# Reshaping a minibinder against a Nosocomiicoccus GntR family regulator

The starting design was a 68-residue helical minibinder directed at a GntR family transcriptional regulator from Nosocomiicoccus. All structures and effects described here were computed rather than measured, with each effect judged by comparing predicted interfaces.

Target sequence: MFDLRFSKDTPIYEQLIDHIKEMIIKQVLLPDEKMPSVRALAGQLTISPNTIQKAYGELEQQGYIYSIPGKGSYVQEMADDTQNNQYIKELYGSFNRVVLELLHMNETKEDIKRAVDRCEV

Starting binder sequence: SRRRRRRYISRLYKVDAKRAAEQGEPVLSQPEWVARSREHGDPAYLIHLAMAEAADEDDEDDEDDEDD

In silico complex, binder last:
Amino acid sequence: MFDLRFSKDTPIYEQLIDHIKEMIIKQVLLPDEKMPSVRALAGQLTISPNTIQKAYGELEQQGYIYSIPGKGSYVQEMADDTQNNQYIKELYGSFNRVVLELLHMNETKEDIKRAVDRCEV
Amino acid sequence: SRRRRRRYISRLYKVDAKRAAEQGEPVLSQPEWVARSREHGDPAYLIHLAMAEAADEDDEDDEDDEDD
Repeated sequence: MFDLRFSKDTPIYEQLIDHIKEMIIKQVLLPDEKMPSVRALAGQLTISPNTIQKAYGELEQQGYIYSIPGKGSYVQEMADDTQNNQYIKELYGSFNRVVLELLHMNETKEDIKRAVDRCEV
Repeated sequence: SRRRRRRYISRLYKVDAKRAAEQGEPVLSQPEWVARSREHGDPAYLIHLAMAEAADEDDEDDEDDEDD
């Protein structure tokens, strides 16, 4: 699940945001942990610092991280209702897009429902 | 430091190993999982390496003796 590589079809900063969101929501990144500096993360991912800065800005705007002047960025503790609802809405958006593509490929709704039934938590 | 790196990587590995076990997939040992993640350049793995490296805050002494 955490082994997805960056795709060439989607802007890298969007993929980075999605990975960080997933890790925060799944509690792999814990509230109030320090995020890597822009420079350190750019070096590890071999991605321009501007791309990291843009991703961090978007994450902060959406409330996933917060900044302390002179200290850096930190993982934001999530409010249960509001941000969970937004993330769930985004997930259903992506789900609908995939389902429509399967239907266009002549998969039946029954097969798609069966696939959902096979998912385990 | 090496101790912080181990902590972050172990936490990520435990989450993924639990997922693999629950889904009936092969559960790799942590060394095998790390080797695969490094070879593939998995973003979650690389982000955690950066967190361990960036946890070099000026107000912490990172003089731990590592015998491993």

The binder's first helix lay against target loop residues, including Phe2, Val28, Leu30 and Glu33, while its second touched target Arg5. Its third helix crossed a largely nonpolar surface formed by target Met23, Leu29, Pro36, Leu41 and Leu45. Each round made a pair of binder replacements in the parent sequence, meaning the best design so far.

## Round 1: Leu12→Glu and Val15→Ile

Binder Leu12 and Val15 both rested against target Phe2 and Val28. The variant was predicted to perform worse than the parent sequence and could not be placed reliably on the target. Glutamate probably suited this greasy patch poorly, since burying a charge is costly, though the larger isoleucine may have contributed.

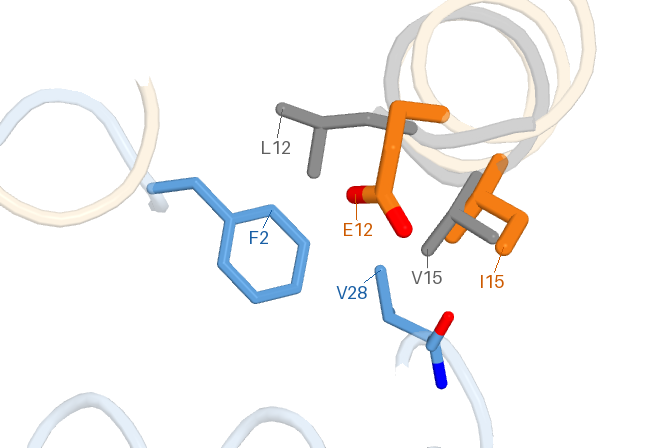
Leu12→Glu and Val15→Ile overlaid on the parent's pose near target Phe2 and Val28, with old side chains gray, new ones orange and target residues blue. Each close-up shows one of several predicted models, with close polar atoms joined by dashes; a bond that most other predictions lack is treated as absent in the text.

## Round 2: Ala44→Tyr and Met51→Leu

Binder Ala44 touched target Phe2, and Met51 lay across target Leu29, Lys34 and Pro36. These replacements seemed to hurt predicted binding, and no dependable pose emerged. Leucine is nonpolar too, but its shorter, branched chain may not follow the surface as methionine does.

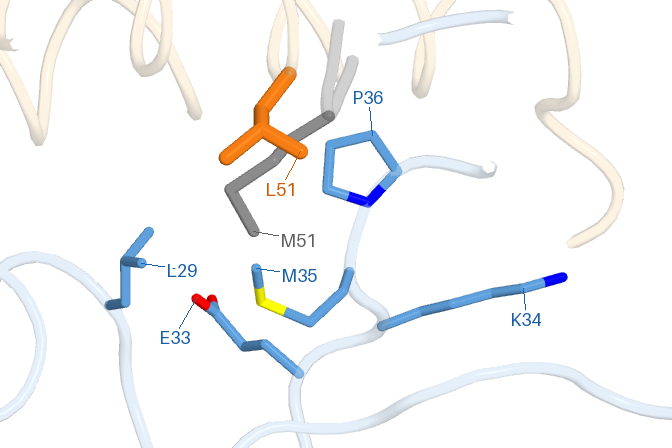
Met51→Leu overlaid on the parent's pose near target Leu29, Lys34 and Pro36.

## Round 3: Arg19→Tyr and Ala50→Trp

Binder Arg19 met target Met1, while Ala50 nestled among target Pro36, Leu41 and Gln44. With these replacements, predicted affinity fell. The docking was uncertain, but a tryptophan could plausibly have crowded a space that fitted a methyl group.

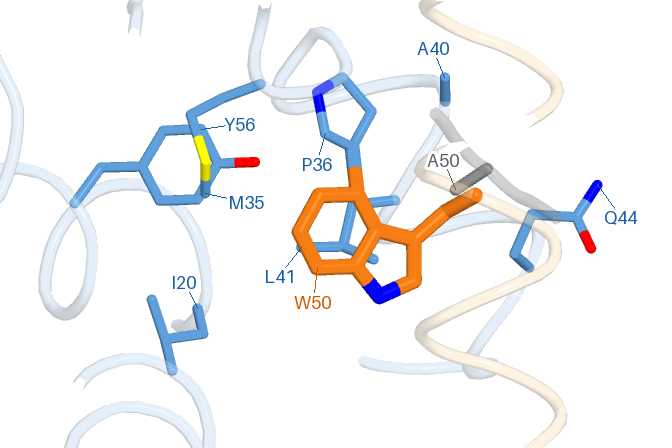
Ala50→Trp near target Pro36, Leu41 and Gln44.

## Round 4: Leu12→Asn and Ala54→Met

Binder Leu12 covered target Phe2 and Val28, and Ala54 sat against target Pro36. This variant was expected to bind less well than the parent sequence, and its position was unresolved. Asparagine carries no charge, so lost nonpolar surface would explain both results at position 12, although methionine might also have been too long at 54.

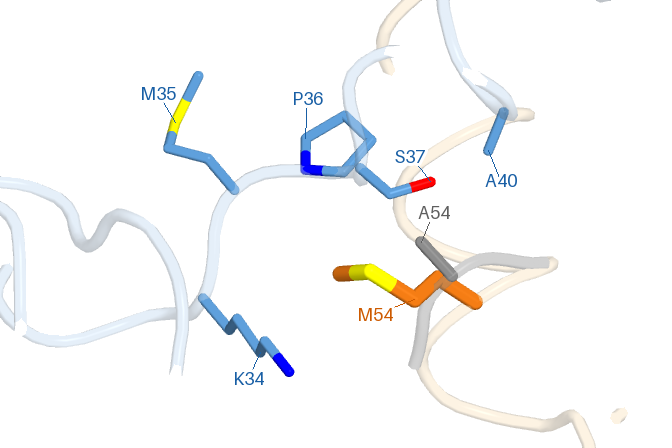
Ala54→Met near target Lys34, Pro36 and Ala40.

## Round 5: Leu12→Glu and Ile47→Ala

Alongside binder Leu12 at target Phe2 and Val28, this round changed Ile47, which contacted target Met23, Leu41 and Leu45. The pair appeared to weaken modelled binding. No trustworthy complex formed, perhaps because both replacements removed hydrophobic surface, one from each main binding helix.

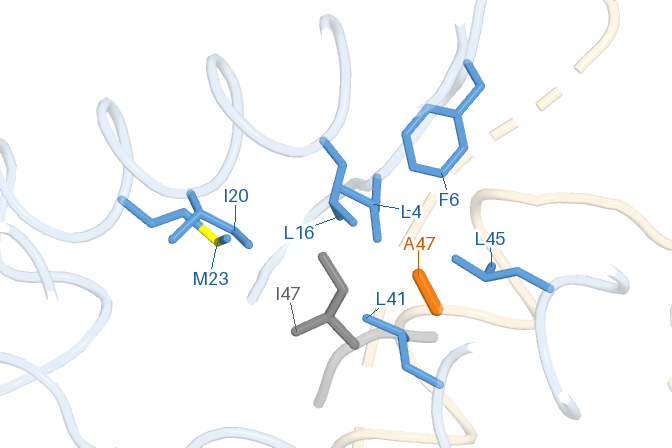
Ile47→Ala near target Met23, Leu41 and Leu45.

## Round 6: Glu53→Gln and Ala54→Leu

Binder Glu53 hydrogen-bonded to target Gln44, and Ala54 adjoined target Pro36. Computed affinity dropped, with no clear binding arrangement. Glutamine can still form hydrogen bonds, so suspicion fell somewhat more on the added bulk at 54, though the lost charge could have mattered.

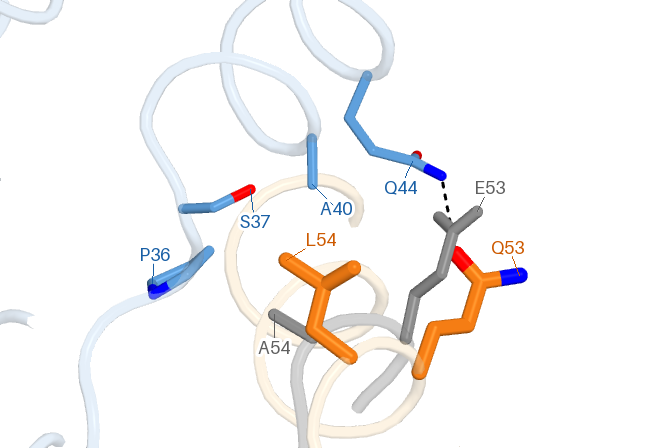
Ala54→Leu and Glu53→Gln near target Pro36 and Gln44.

## Round 7: Ala50→Leu and Glu53→Met

Binder Ala50 faced target Pro36, Leu41 and Gln44, the last also being Glu53's hydrogen-bond partner. Against the target, the variant was predicted to do worse than the parent sequence. Its placement was unreliable. Leucine may have overfilled the space at 50, and methionine is a poor substitute for a hydrogen-bonding carboxylate.

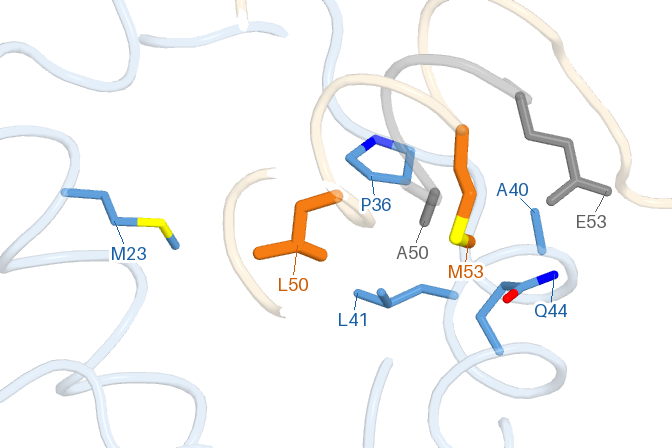
Ala50→Leu and Glu53→Met near target Pro36, Leu41 and Gln44.

## Round 8: Tyr8→Asn and Leu49→Phe

Binder Tyr8 leaned on target Glu33, whereas Leu49 only grazed target Gln44. The replacements looked harmful to predicted binding and left the pose in doubt. Asparagine lacks tyrosine's reach and broad ring, a possible cause that could not be separated from the phenylalanine's effect.

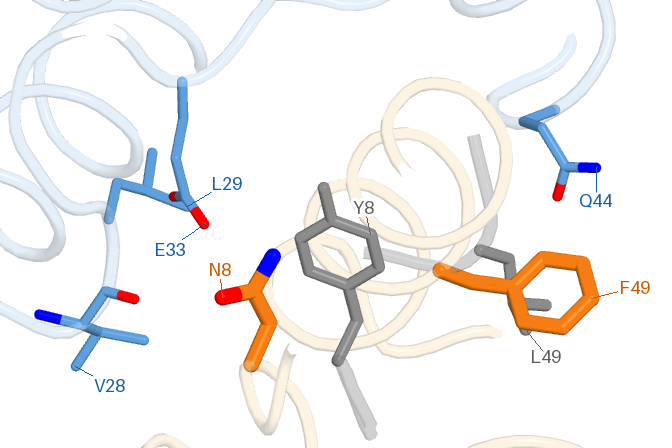
Tyr8→Asn and Leu49→Phe near target Leu29, Glu33 and Gln44.

## Round 9: Ile47→Ala and Glu57→Leu

Binder Ile47 bridged target Met23, Leu41 and Leu45, while Glu57 had no lasting partner on the target. Expected affinity declined, and the variant found no convincing pose. Because position 57 contributed little contact, a hydrophobic gap at 47 was the likelier explanation.

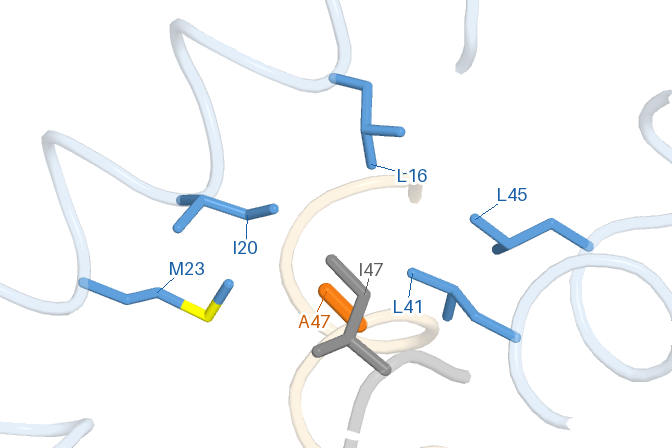
Ile47→Ala overlaid on the parent's pose near target Met23, Leu41 and Leu45.

## Round 10: Val15→Ala and Ala44→Arg

Binder Val15 contacted target Phe2 and Val28, and Ala44 also touched that phenylalanine. The variant was predicted to outperform the parent sequence, and both replacements were carried forward.

The pose shifted. Ala15 only brushed target Val28, while Arg44 lay against target Met23. Binder Met51 gained contact with target Glu33, Pro43 lost target Leu4, and His48 lost target Val28. Arginine's long aliphatic stem can cover a nonpolar neighbor while its charge stays exposed, and the smaller alanine may have let the binder resettle. Neither effect was isolated.

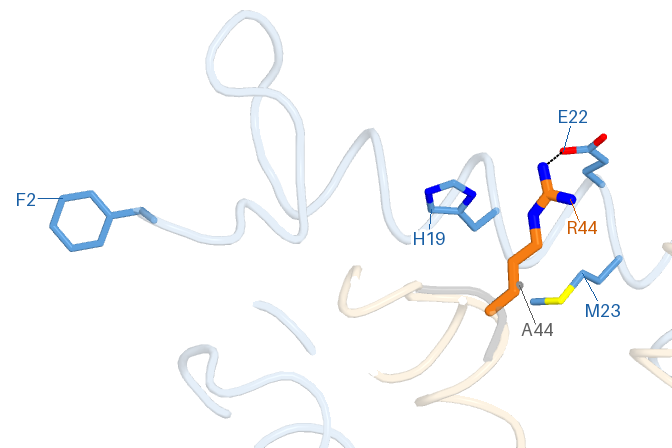
Ala44→Arg near target Phe2, His19 and Met23.

## Round 11: Glu39→Leu and Met51→Gln

Binder Glu39 made no consistent target contact, but Met51 now spanned target Leu29, Glu33 and Pro36. This pair seemed to hurt predicted binding severely, leaving no credible pose. Glutamine approaches methionine in length, but its polar amide probably matched the leucine and proline badly.

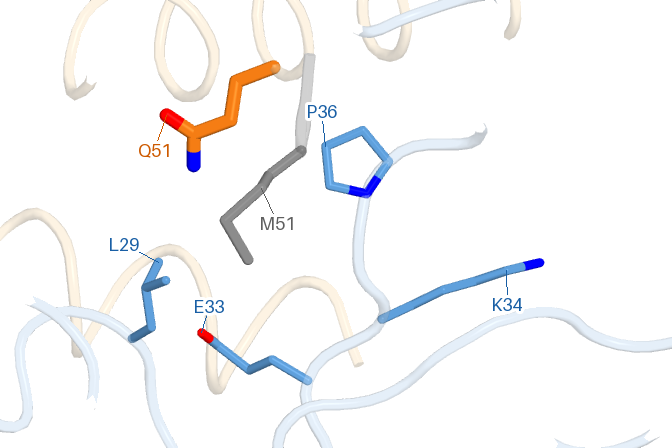
Met51→Gln overlaid on the parent's pose near target Leu29, Glu33 and Pro36.

## Round 12: His40→Arg and Ala55→Asp

Binder His40 by now only skimmed target Leu4, and Ala55 had no regular target contact. With these replacements, predicted affinity rose, and the variant became the parent sequence.

Arg40 settled against target Leu4, Asp55 lightly touched target Lys34, and binder Ala50 gained target Ala40. Arginine's reach or aspartate's attraction to the lysine might have helped, although no salt bridge appeared there.

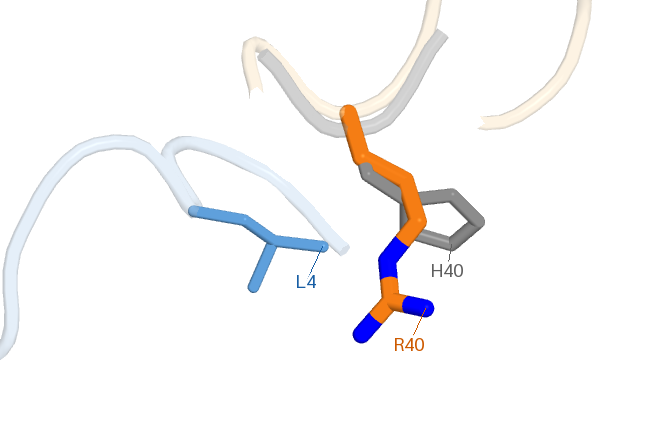
His40→Arg beside target Leu4.

## Round 13: Arg11→His and Glu22→Arg

Binder Arg11 hydrogen-bonded to the backbone of target Val28, lay against target Leu30 and formed a salt bridge with target Glu33. Binder Glu22 had no stable target partner. The variant was predicted to perform far worse than the parent sequence and could not be docked with confidence. Histidine, shorter and mostly uncharged, probably could not sustain arginine's network.

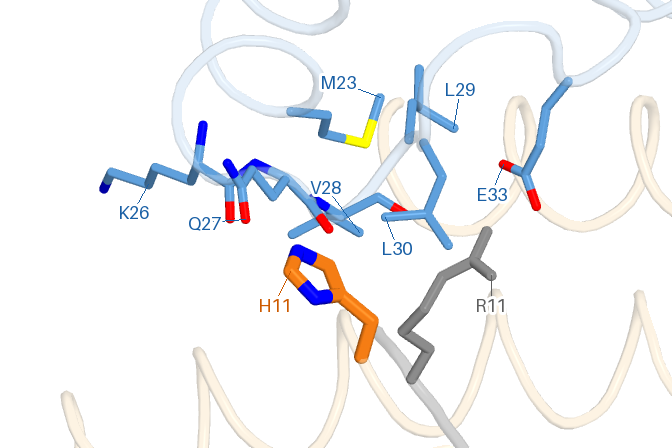
Arg11→His overlaid on the parent's pose near target Val28, Leu30 and Glu33.

## Round 14: His48→Tyr and Asp58→Tyr

Binder His48 rested on target Met23, while Asp58 made no persistent target contact. The tyrosines appeared to damage modelled binding badly, and the pose became uncertain. A larger ring at 48 may have wedged the surfaces apart.

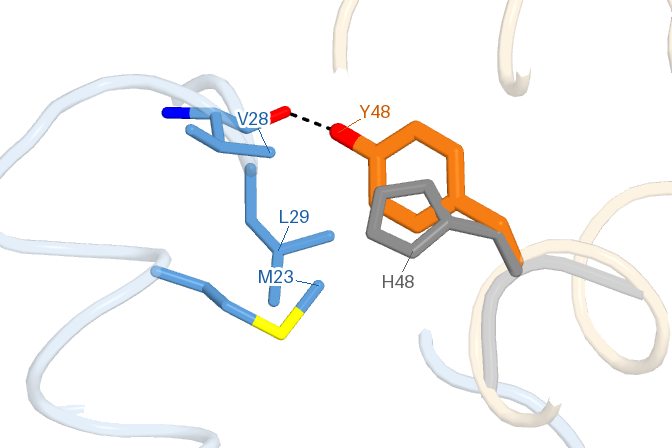
His48→Tyr near target Met23, Val28 and Leu29.

## Round 15: Tyr8→His and Asp55→Ala

Binder Tyr8 and Asp55 made only glancing contacts, with target Glu33 and Lys34 respectively. Computed affinity fell, so the parent sequence stayed.

His8 still grazed target Glu33, but Ala55 had no steady contact, and binder Ala50 lost target Ala40. Elsewhere, binder Arg40 gained a salt bridge with target Asp3, Arg44 reached target His19, and His48 met target Leu29. With such gains, the contacts did not readily explain the decline.

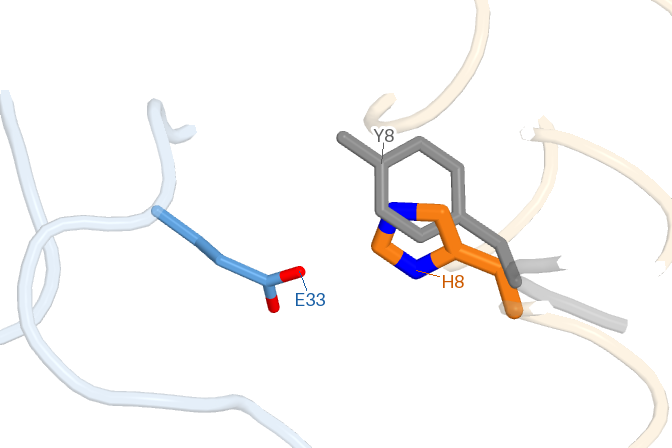
Tyr8→His beside target Glu33.

## Round 16: Leu46→Glu and Met51→Ile

Binder Leu46 contacted target Gln44 and Leu45, and Met51 covered target Leu29, Glu33 and Pro36. Against the target, the variant was expected to fare much worse than the parent sequence. No reliable pose remained. Glutamate brought charge beside a target leucine, and branched isoleucine may have lacked methionine's reach and flexibility.

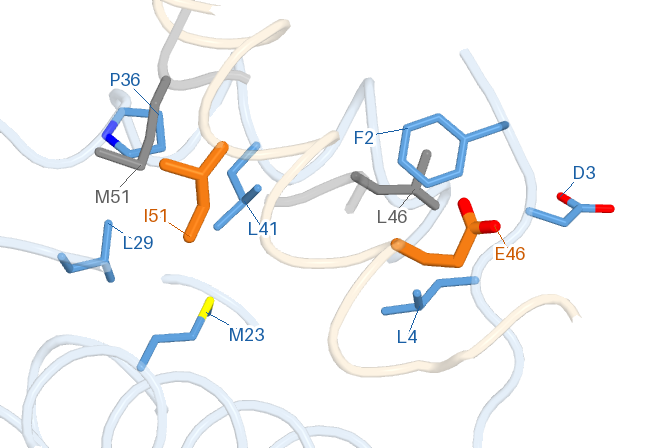
Met51→Ile and Leu46→Glu near target Met23, Leu29, Pro36 and Leu41.

## Round 17: Pro43→Met and His48→Ala

Binder Pro43 touched target Arg5, Phe6 and His19, and His48 lay on target Met23. These replacements seemed to help predicted binding greatly, and both were kept.

Met43 extended to target Gln15, Leu16, His19 and Leu45, while Ala48 only brushed target Met23. Binder Tyr8 now lay against target Leu29 and Glu33 and hydrogen-bonded to the latter. Binder Ile47, Leu49 and Ala50 lost their contacts with target Leu41, Gln44 and Ala40, respectively. Methionine plausibly filled a partly hydrophobic recess beyond proline's reach, while alanine may have relieved crowding. Their separate contributions remained unknown.

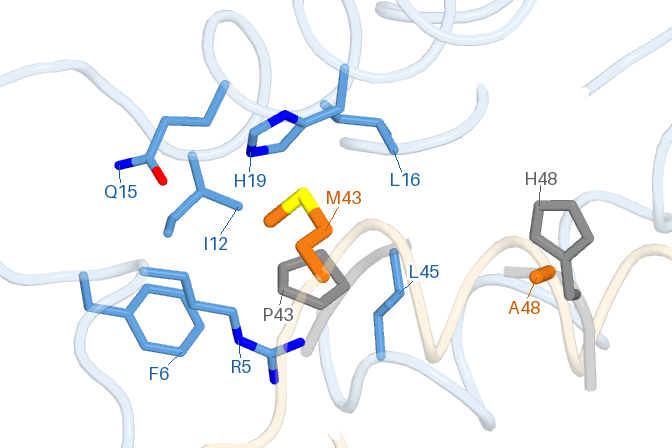
Pro43→Met and His48→Ala with target Gln15, Leu16, His19 and Leu45.

## Round 18: Arg40→Ala and Glu57→Ser

Binder Arg40 now made only light contact with target Phe2, as did Glu57 with target Lys34. Predicted affinity stayed about where it was, and the parent sequence was retained. Neither new residue held a target contact, suggesting that both positions were peripheral in this pose.

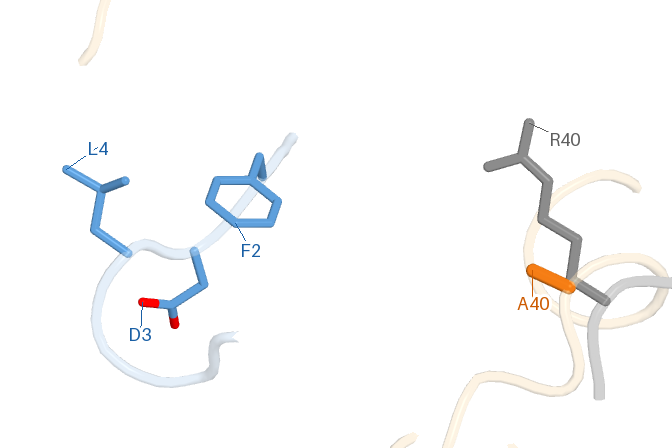
Arg40→Ala near target Phe2, Asp3 and Leu4.

## The final design and what the target favors

The best design came from round 17 and carried Val15→Ala, His40→Arg, Pro43→Met, Ala44→Arg, His48→Ala and Ala55→Asp. It was predicted to bind far better than the starting design, with a confidently modelled interface.

Final binder sequence: SRRRRRRYISRLYKADAKRAAEQGEPVLSQPEWVARSRERGDMRYLIALAMAEADDEDDEDDEDDEDD

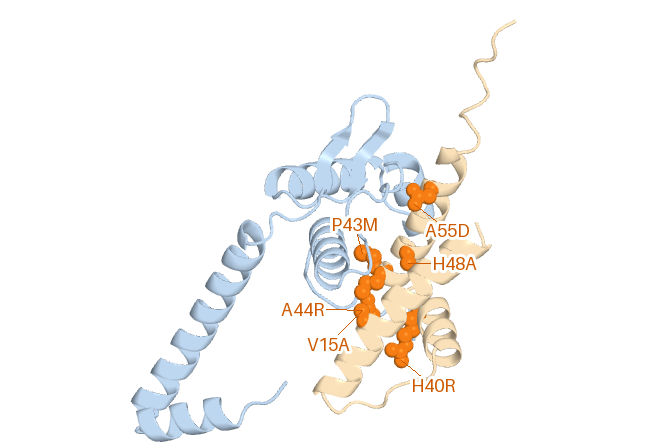
The final complex, with the target pale blue, the binder pale orange and side chains that differ from the start shown as orange spheres.

Because replacements came in pairs, preferences at single positions are inferences. On the binder's first helix, the predictions favor Tyr8 and Arg11 for hydrogen bonding and charge pairing around target Val28 and Glu33, nonpolar Leu12 against target Val28, and a small Ala15 beside target Lys26.

On the third helix, they favor flexible methionines at 43, by target Leu16, His19 and Leu45, and at 51, over target Leu29, Met35 and Pro36. Between them, hydrophobic Leu46 meets target Leu45, while Ile47 and the long Arg44 cover target Met23. Alanine appears to suit position 48, as well as 50 and 54, which sit close against target Pro36.

The predictions argue against enlarging those alanines, putting polar groups at 12, 46 or 51, introducing branched side chains at 51, or shortening residues 8, 11 and 47.